The target was a bacterial phosphoribosyl-AMP cyclohydrolase, an enzyme of histidine biosynthesis. Its binding site spanned a helix, neighbouring strands and loops.

Target sequence: MRPDFERNGGLIRVIAQDAVTYEVLMDAFMSEEAFDETMRTGRVVYYSRSRMRIWRKGEESGHVQLVRSIRINCNRDALLILVEQVGLAACHDGYRSCYYREITDDGWKVISERVFDPQVVYGKKGT

Starting antibody Fv: VH: EVQLVESGGGLVKPGGSLRLSCAASGFTFSDNIMNWVRQAPGKGLEWVGRIRYETYGAPTDYAAPVKGRFTISRDDSKNTLYLQMNSLKSEDTAVYYCTTGSPEIPDWSDLAYWGQGTLVTVSS VL: QSVLTQPPSVSGAPGQRVTISCTGSSSNNGDGSIVYWYQQLPGTAPKLIIYGNNKRPSGVPDRFSASKSGPSASLAITGLQAEDEADYYCQSRDGSDPNVQVFGTGTKVTVL

Predicted structure:
């Protein structure tokens, strides 16, 4: 069974989840080329819609996502990938999960601690 | 019942070559990532390498001591895993196990099913 | 290729608890790596007893348990029995090449 890339214009949704704790780490998109490379390498490969190209997450930093399981939704247009997240942080902002803000009555509140300082790793003020 | 049966082990001189086979049954071979693990007599386990799905080009990964000398291949039409060993050294003397994961474990790196092993002896 | 260090041997009386450590560096067996444990009875192939750091496959008794904290993993056997006398190995990915798997140095468990 292959994902249905034609259903949504060549891309499928991907949710990366920690293979041990089941914490949702991030979401992004895959092209068919990115999916095939993921299957070949056992490392998660995405498609960046903003840059319109293959995104090999962790290629430069070493913070790759090693595939442990791949699940598909009932419509075959989204994947749940259980990963071993090398370097622990999935988020560019240095958090373990990209879902590090929670809505409260007073607005959005950061609910987790940084695993690394993005300014040290990427040389930028946290974006 | 899952079965993995290694064959092709034996005595070989240093610098020689040997090809091991692993006959698989009781599961869908093409759906499994396959591994070789070795164990020198009286010693611990050492991972040798892995081969992924044939559909995606059967890509391989190797442990450093065997890289460039050993080649893992698979023939899904015959449900058979192979290990081609070239430029053999005395330190390659070991029992060689064919091993793979279980579909009941959601993991690409588990080694749940093992063969009985086949002995390779590299000696002058 | 990195090394996962285990004690060469541990021993205990029947009914007691023994633990086996498996240690790499924080960059090798550190944050995010997943650890597996294997039991090898004399003269047999290894058997998977722990996956995903602390999960037991079907059929493995609950007296086997495992944990992981940073670069350190541990297997515990409670209610030690004569049939637990075996060699035990941890497994994890290599710290510098994540495509490579590494076994620990191995621990012989002796039941007194």
């Amino acid at each position: 069974m292959r994902p249905d890339f034609e259903r949504n214009g060549g891309l499928i949704r991907v949710i990366a989840q920690d293979a041990v704790t089941y914490e949702v780490l991030m979401d992004a998109f895959m092209s068919e080329e990115a999916f095939d490379e993921t299957m070949r390498t056992g490392r998660v490969v995405y498609y960046s819609r903003s840059r319109m190209r293959i995104w090999r997450k962790g290629e430069e930093s070493g913070h790759v996502q090693l595939v442990r399981s791949i699940r598909i939704n009932c419509n075959r247009d989204a994947l749940l990938i259980l990963v071993e997240q090398v370097g622990l942080a999935a988020c560019h902002d240095g958090y373990r999960s990209c879902y590090y803000r929670e809505i409260t009555d007073d607005g959005w509140k950061v609910i987790s601690e940084r695993v690394f300082d993005p300014q040290v790793v990427y040389g930028k003020k946290g974006t | 019942e899952v079965q993995l049966v290694e064959s092709g082990g034996g005595l070989v001189k240093p610098g020689g070559s040997l090809r091991l086979s692993c006959a698989a049954s009781g599961f869908t071979f093409s759906d499994n990532i396959m591994n070789w693990v070795r164990q020198a007599p009286g010693k611990g386990l050492e991972w040798v390498g892995r081969i992924r799905y044939e559909t995606y080009g059967a890509p391989t990964d190797y442990a450093a001591p065997v890289k460039g000398r050993f080649t893992i291949s698979r023939d899904d039409s015959k449900n058979t895993l192979y290990l081609q060993m070239n430029s053999l050294k005395s330190e390659d003397t070991a029992v060689y196990y064919c091993t793979t994961g279980s579909p009941e474990i959601p993991d690409w790196s588990d080694l749940a099913y093992w063969g009985q092993g086949t002995l390779v002896t590299v000696s002058s | 290729q990195s090394v996962l260090t285990q004690p060469p041997s541990v021993s205990g009386a029947p009914g007691q608890r023994v633990t086996i450590s498996c240690t790499g560096s924080s960059s090798n067996n550190g944050d995010g790596s997943i650890v597996y444990w294997y039991q090898q009875l004399p003269g047999t192939a290894p058997k998977l007893i722990i996956y995903g750091n602390n999960k037991r496959p079907s059929g493995v008794p609950d007296r086997f348990s495992a944990s992981k904290s940073g670069p350190s993993a541990s297997l515990a056997i409670t209610g030690l029995q004569a049939e637990d006398e075996a060699d035990y190995y941890c497994q994890s990915r290599d710290g510098s090449d994540p495509n490579v798997q590494v076994f620990g140095t191995g621990t012989k468990v002796t039941v007194l």

All structures and binding changes came from computational modelling of the interface, not from measurement. Numbering is sequential along each chain. H: and L: mark the binder's heavy and light chains, and target residues carry no prefix.

Initially, H:Y53, H:Y56 and H:P59 of CDR-H2 covered the helix around M39 and R40, while H:R52 hydrogen-bonded to the T41 backbone. CDR-H3 met the strand bearing R68, and the light chain reached V20, L66, E84, V86 and L88. Each variant was built from and compared with the reference, the best design up to that point.

With L:D31G/L:P98V, the binder ranked above the starting design in predicted binding. Glycine largely gave up the aspartate's packing against L88, while valine took over the proline's contact with L66. The L:S33 backbone gained a hydrogen bond to E84, and H:W108 lost contact with G42. Neither swap could be credited alone, and both were carried forward.

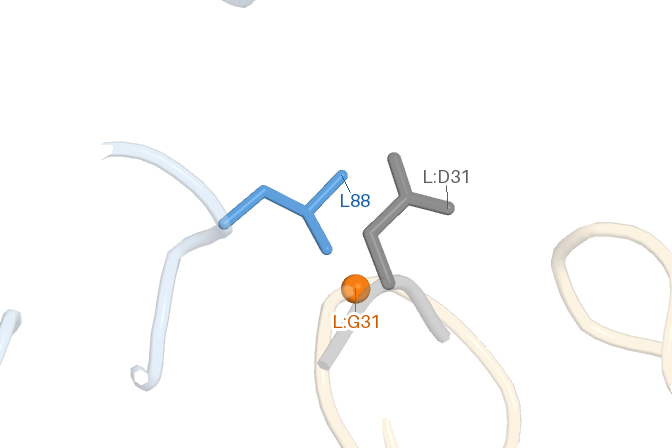
L:D31G is shown beside L88, with the old side chain gray, the new one orange and target residues blue. The close-ups each come from a single predicted structure, whose polar contacts are dashed; a bond that most other predictions lack is treated as absent in the text.

For binding to the target, H:R52K was predicted to be strongly detrimental. In the reference, the arginine only grazed M39 through G42. Lysine hydrogen-bonded to the T41 backbone, and L:K55 gained a hydrogen bond to Y22. These contacts did not explain the loss, and arginine was kept.

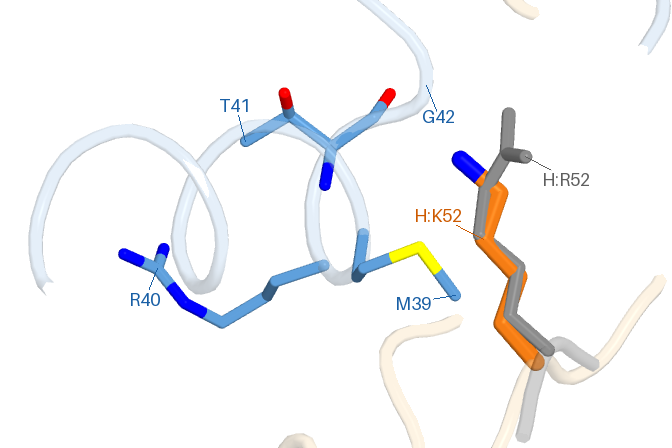
H:R52K is shown with M39, R40, T41 and G42.

With H:Y53T/H:W108S, computed binding went down sharply. H:Y53 had rested on M39, while H:W108 of CDR-H3 had lain against M39, V67, R68 and I70 and shared a backbone hydrogen bond with R68. The variant could not be placed reliably and was discarded. Small polar side chains probably could not cover this largely hydrophobic patch, although each swap's share was unresolved.

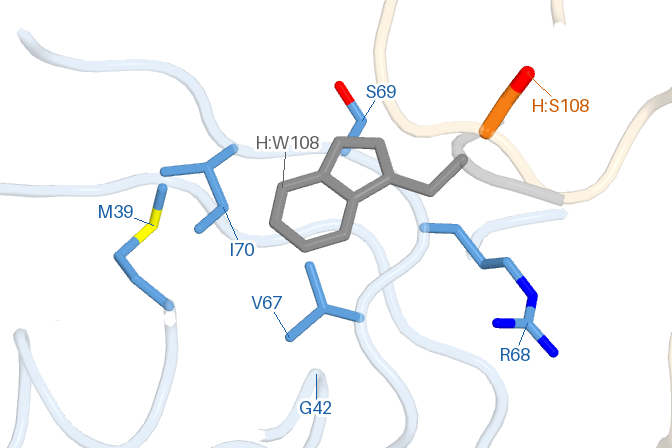
H:W108S is overlaid on the earlier pose, with M39, G42 and V67 through I70.

The H:D107S/L:R93H mutant was expected to bind less avidly than the reference. H:D107 had packed against R68, whereas serine made a backbone hydrogen bond with it. In CDR-L3, histidine replaced the arginine's E84 salt bridge and V86 contact with a hydrogen bond to E84. H:W108 regained G42. Weaker charge pairing may have contributed, but the swaps were not separated, and neither was kept.

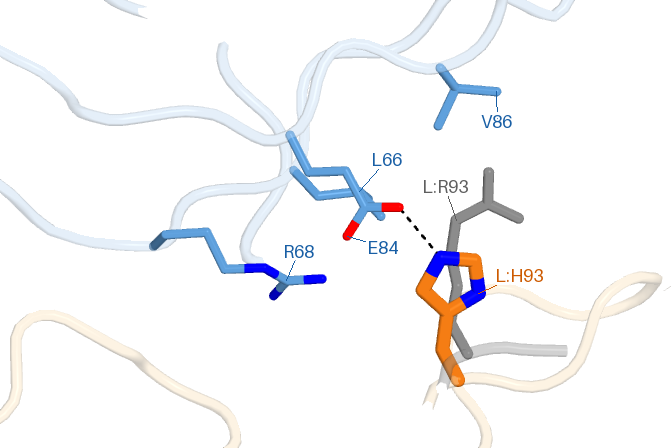
L:R93H is shown with L66, R68, E84 and V86.

H:R52I/H:W108F pushed modelled binding far downward, and the reference stood. The swaps removed a positive charge at the end of the helix and shrank the ring that had contacted M39, V67, R68 and I70. No dependable arrangement of the complex emerged, and either change could have been responsible.

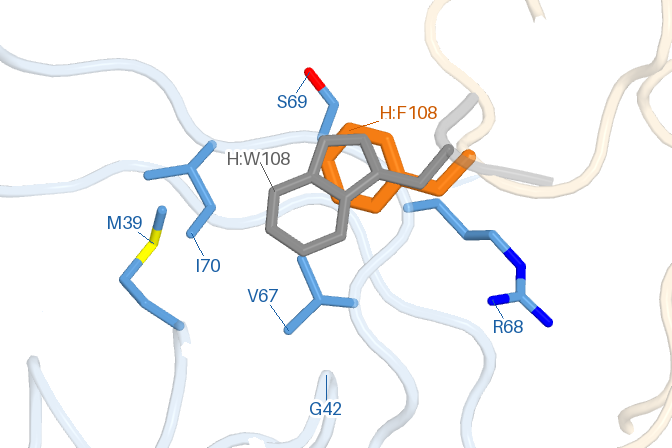
H:W108F is overlaid on the earlier pose, with M39, G42 and V67 through I70.

With L:Y36E in place, the binder greatly underperformed the reference in the prediction, and its position on the target became uncertain. This CDR-L1 tyrosine had only brushed R68, so direct contact explained little. The ring may have supported the neighbouring loops in a way glutamate could not, despite a charge complementary to R68. Tyrosine was retained.

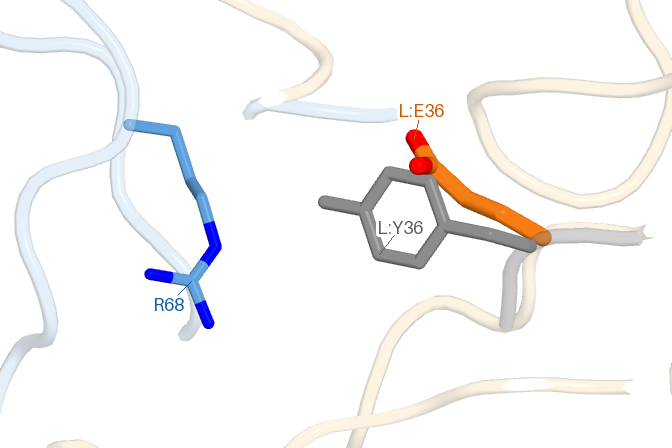
L:Y36E is overlaid on the earlier pose, beside R68.

With H:Y53V/H:W108Y, the design ranked far below the reference in predicted binding. Valine lost the M39 contact. The new tyrosine kept the backbone hydrogen bond with R68, lay along V67 through S69 and hydrogen-bonded to the I70 backbone, but it too missed M39. The L:I34 backbone gained a hydrogen bond to E84. The added polar contacts apparently did not compensate for reduced packing around the methionine, and both swaps were dropped.

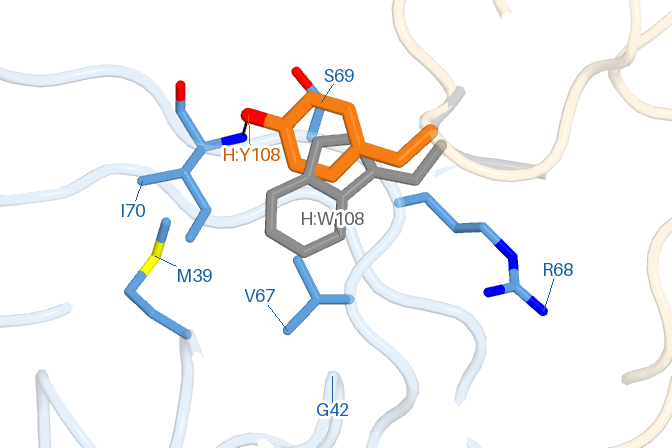
H:W108Y is shown with M39, G42 and V67 through I70.

For modelled binding, H:Y56F/H:P106Q was highly detrimental. H:Y56 had lain across D36, M39 and R40, while H:P106 of CDR-H3 had skimmed R68, S69 and R71. The variant gave no trustworthy complex and was set aside. Loss of the tyrosine hydroxyl, a poorly accommodated glutamine, or both might have been the cause.

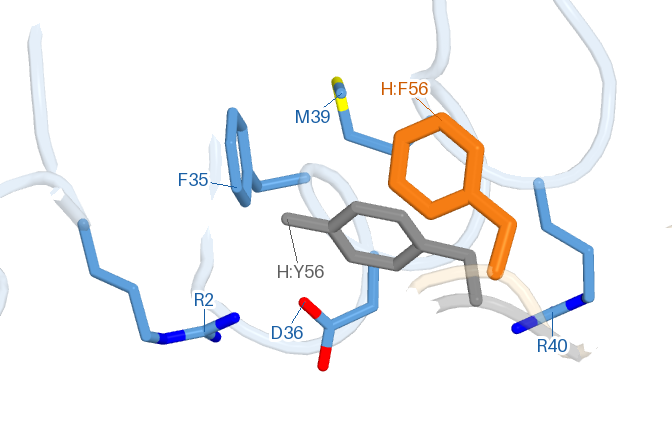
H:Y56F is overlaid on the earlier pose, with R2, F35, D36, M39 and R40.

With H:Y56M, predicted binding fell steeply, and no binding orientation could be assigned with confidence. This single swap suggested that flexible methionine could not reproduce the fit of tyrosine's flat, polar-tipped ring against D36, M39 and R40. The reference was unchanged.

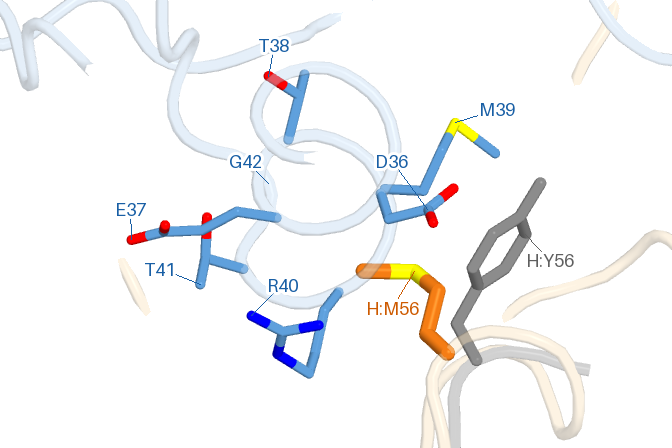
H:Y56M is overlaid on the earlier pose, with D36 through G42.

The H:P106S mutant was expected to bind more avidly than the reference. Of the proline's marginal contacts with R68, S69 and R71, serine kept only that with R68. H:R52 settled against T41 and H:W108 against G42, but the tryptophan lost its packing and backbone bond with R68, and L:S33 lost its bond to E84. This mixed exchange did not clearly explain the gain, which may have reflected a less constrained loop. The variant became the reference.

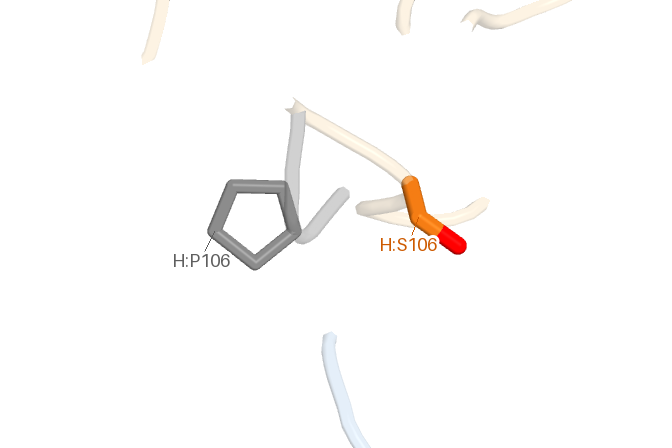
H:P106S is shown with the earlier binder overlaid on the new pose.

L:G30I left computed binding about where it was. The CDR-L1 glycine had lightly touched L88, isoleucine found no consistent partner, and H:S109 lost its hydrogen bond to R68. Hydrophobic bulk at this edge seemed to offer nothing, and the swap was not adopted.

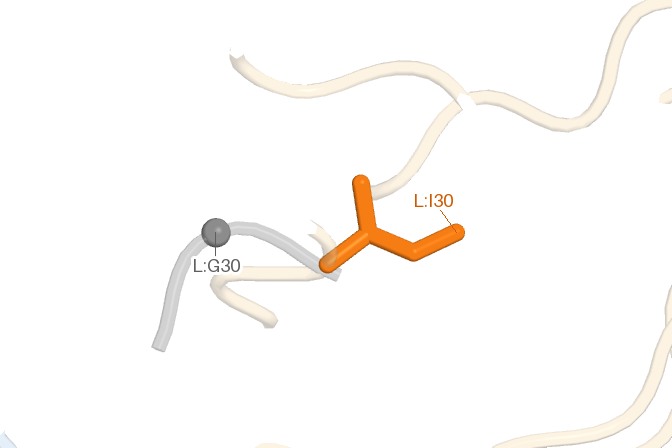
L:G30I is shown with no target residue near enough to draw.

With H:D110S/L:V98P in place, the binder roughly matched the reference in predicted affinity. Neither residue at H:110 in CDR-H3 engaged the target steadily, and proline met L66 as valine had, suggesting that either small nonpolar residue suited that spot. H:W108 recovered its R68 packing and backbone bond, and H:S109 also packed against R68, while the H:R52 contact with T41 and the H:W108 contact with G42 were lost. Neither swap was carried forward.

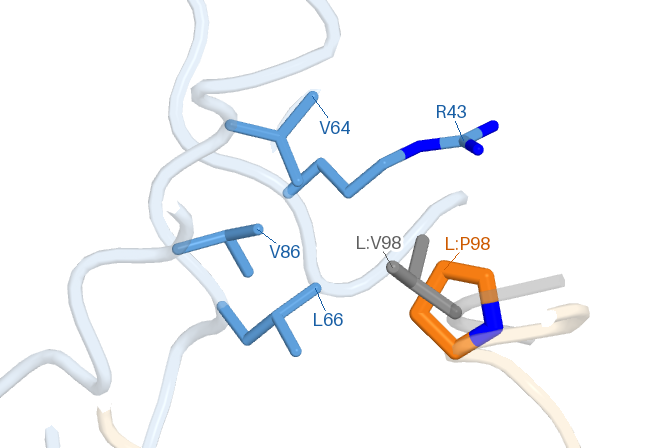
L:V98P is shown with R43, V64, L66 and V86.

With H:S109D, the design ranked below the reference in modelled binding. The CDR-H3 serine's hydrogen bond to R68 gave way to a salt bridge and packing. H:W108 regained its R68 contacts, but H:D107 no longer packed there. A further carboxylate between H:D107 and H:D110 may have cost more in repulsion and desolvation than the salt bridge returned. Serine was kept.

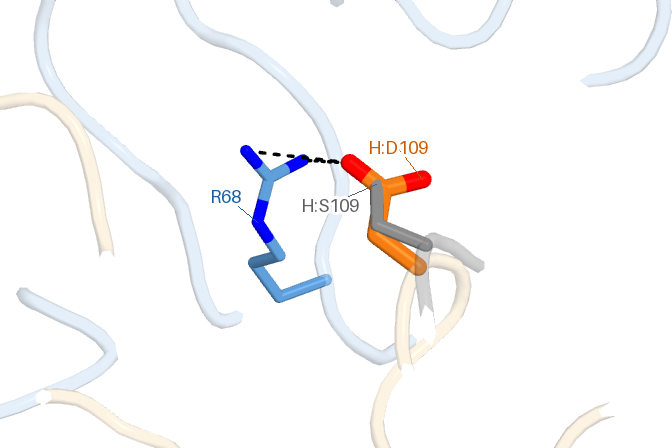
H:S109D is shown beside R68.

For binding to the target, H:Y53F was predicted to be essentially neutral. Phenylalanine rested on M39 as tyrosine had, implying that the ring supplied this contact and the hydroxyl was dispensable. The reference remained in place.

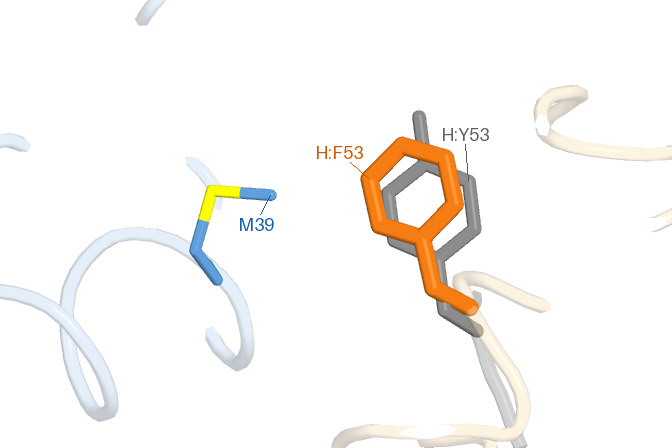
H:Y53F is shown beside M39.

With H:Y53F/H:D110S, computed binding went up. H:F53 kept the M39 contact, and H:S110, like the aspartate, had no lasting partner on the target. H:D107 gained a salt bridge with R68, and H:W108 recovered its packing and backbone bond there, while H:W108 left G42 and L:I34 left R68. Removing a nearby negative charge may have helped H:D107 pair with the arginine. Each swap had appeared earlier in a neutral variant, but H:D110S was never tested alone, so its separate effect remained unknown. Both were kept.

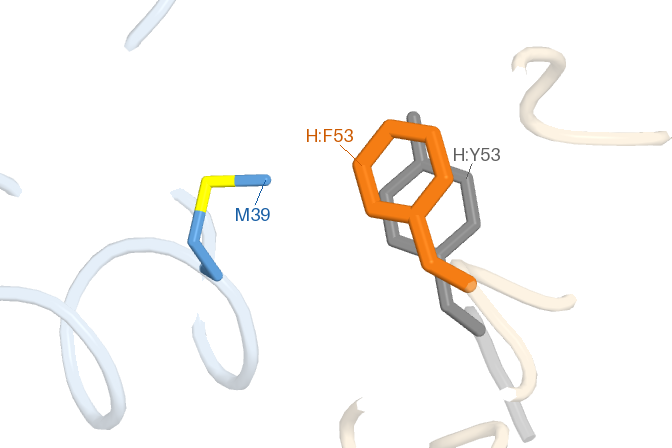
H:Y53F is shown beside M39 in the H:Y53F/H:D110S variant.

This variant was the best overall and ranked far above the start in predicted binding, with a confidently modelled interface. It carried H:Y53F/H:P106S/H:D110S/L:D31G/L:P98V.

Final sequence: VH: EVQLVESGGGLVKPGGSLRLSCAASGFTFSDNIMNWVRQAPGKGLEWVGRIRFETYGAPTDYAAPVKGRFTISRDDSKNTLYLQMNSLKSEDTAVYYCTTGSPEISDWSSLAYWGQGTLVTVSS VL: QSVLTQPPSVSGAPGQRVTISCTGSSSNNGGGSIVYWYQQLPGTAPKLIIYGNNKRPSGVPDRFSASKSGPSASLAITGLQAEDEADYYCQSRDGSDVNVQVFGTGTKVTVL

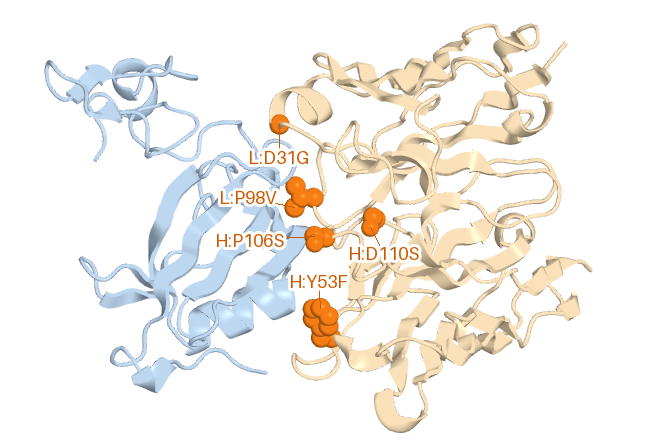
The final complex is shown with the target pale blue, the binder pale orange and side chains differing from the start as orange spheres.

The predictions favored aromatic cover around M39: tryptophan at H:108 reaching across to V67, R68 and I70, phenylalanine or tyrosine at H:53, and tyrosine at H:56, which in the final model lined the helix and hydrogen-bonded to R2. Around R68 they favored aspartate at H:107 and neutral serines at H:106, H:109 and H:110. The best design also kept arginine at H:52 against T41, arginine at L:93 paired with E84, and nonpolar residues at L:34 against V20 and L:98 against L66. L:K55 and L:N99 added hydrogen bonds to the V20 backbone and R43, respectively.

The predictions disfavored variants that shrank H:W108, removed the ring at H:56 or L:36, put lysine at H:52 or added an acid at H:109. A new hydrogen bond or salt bridge was not enough in itself, and the favored designs preserved the aromatic core while adjusting the loops around it.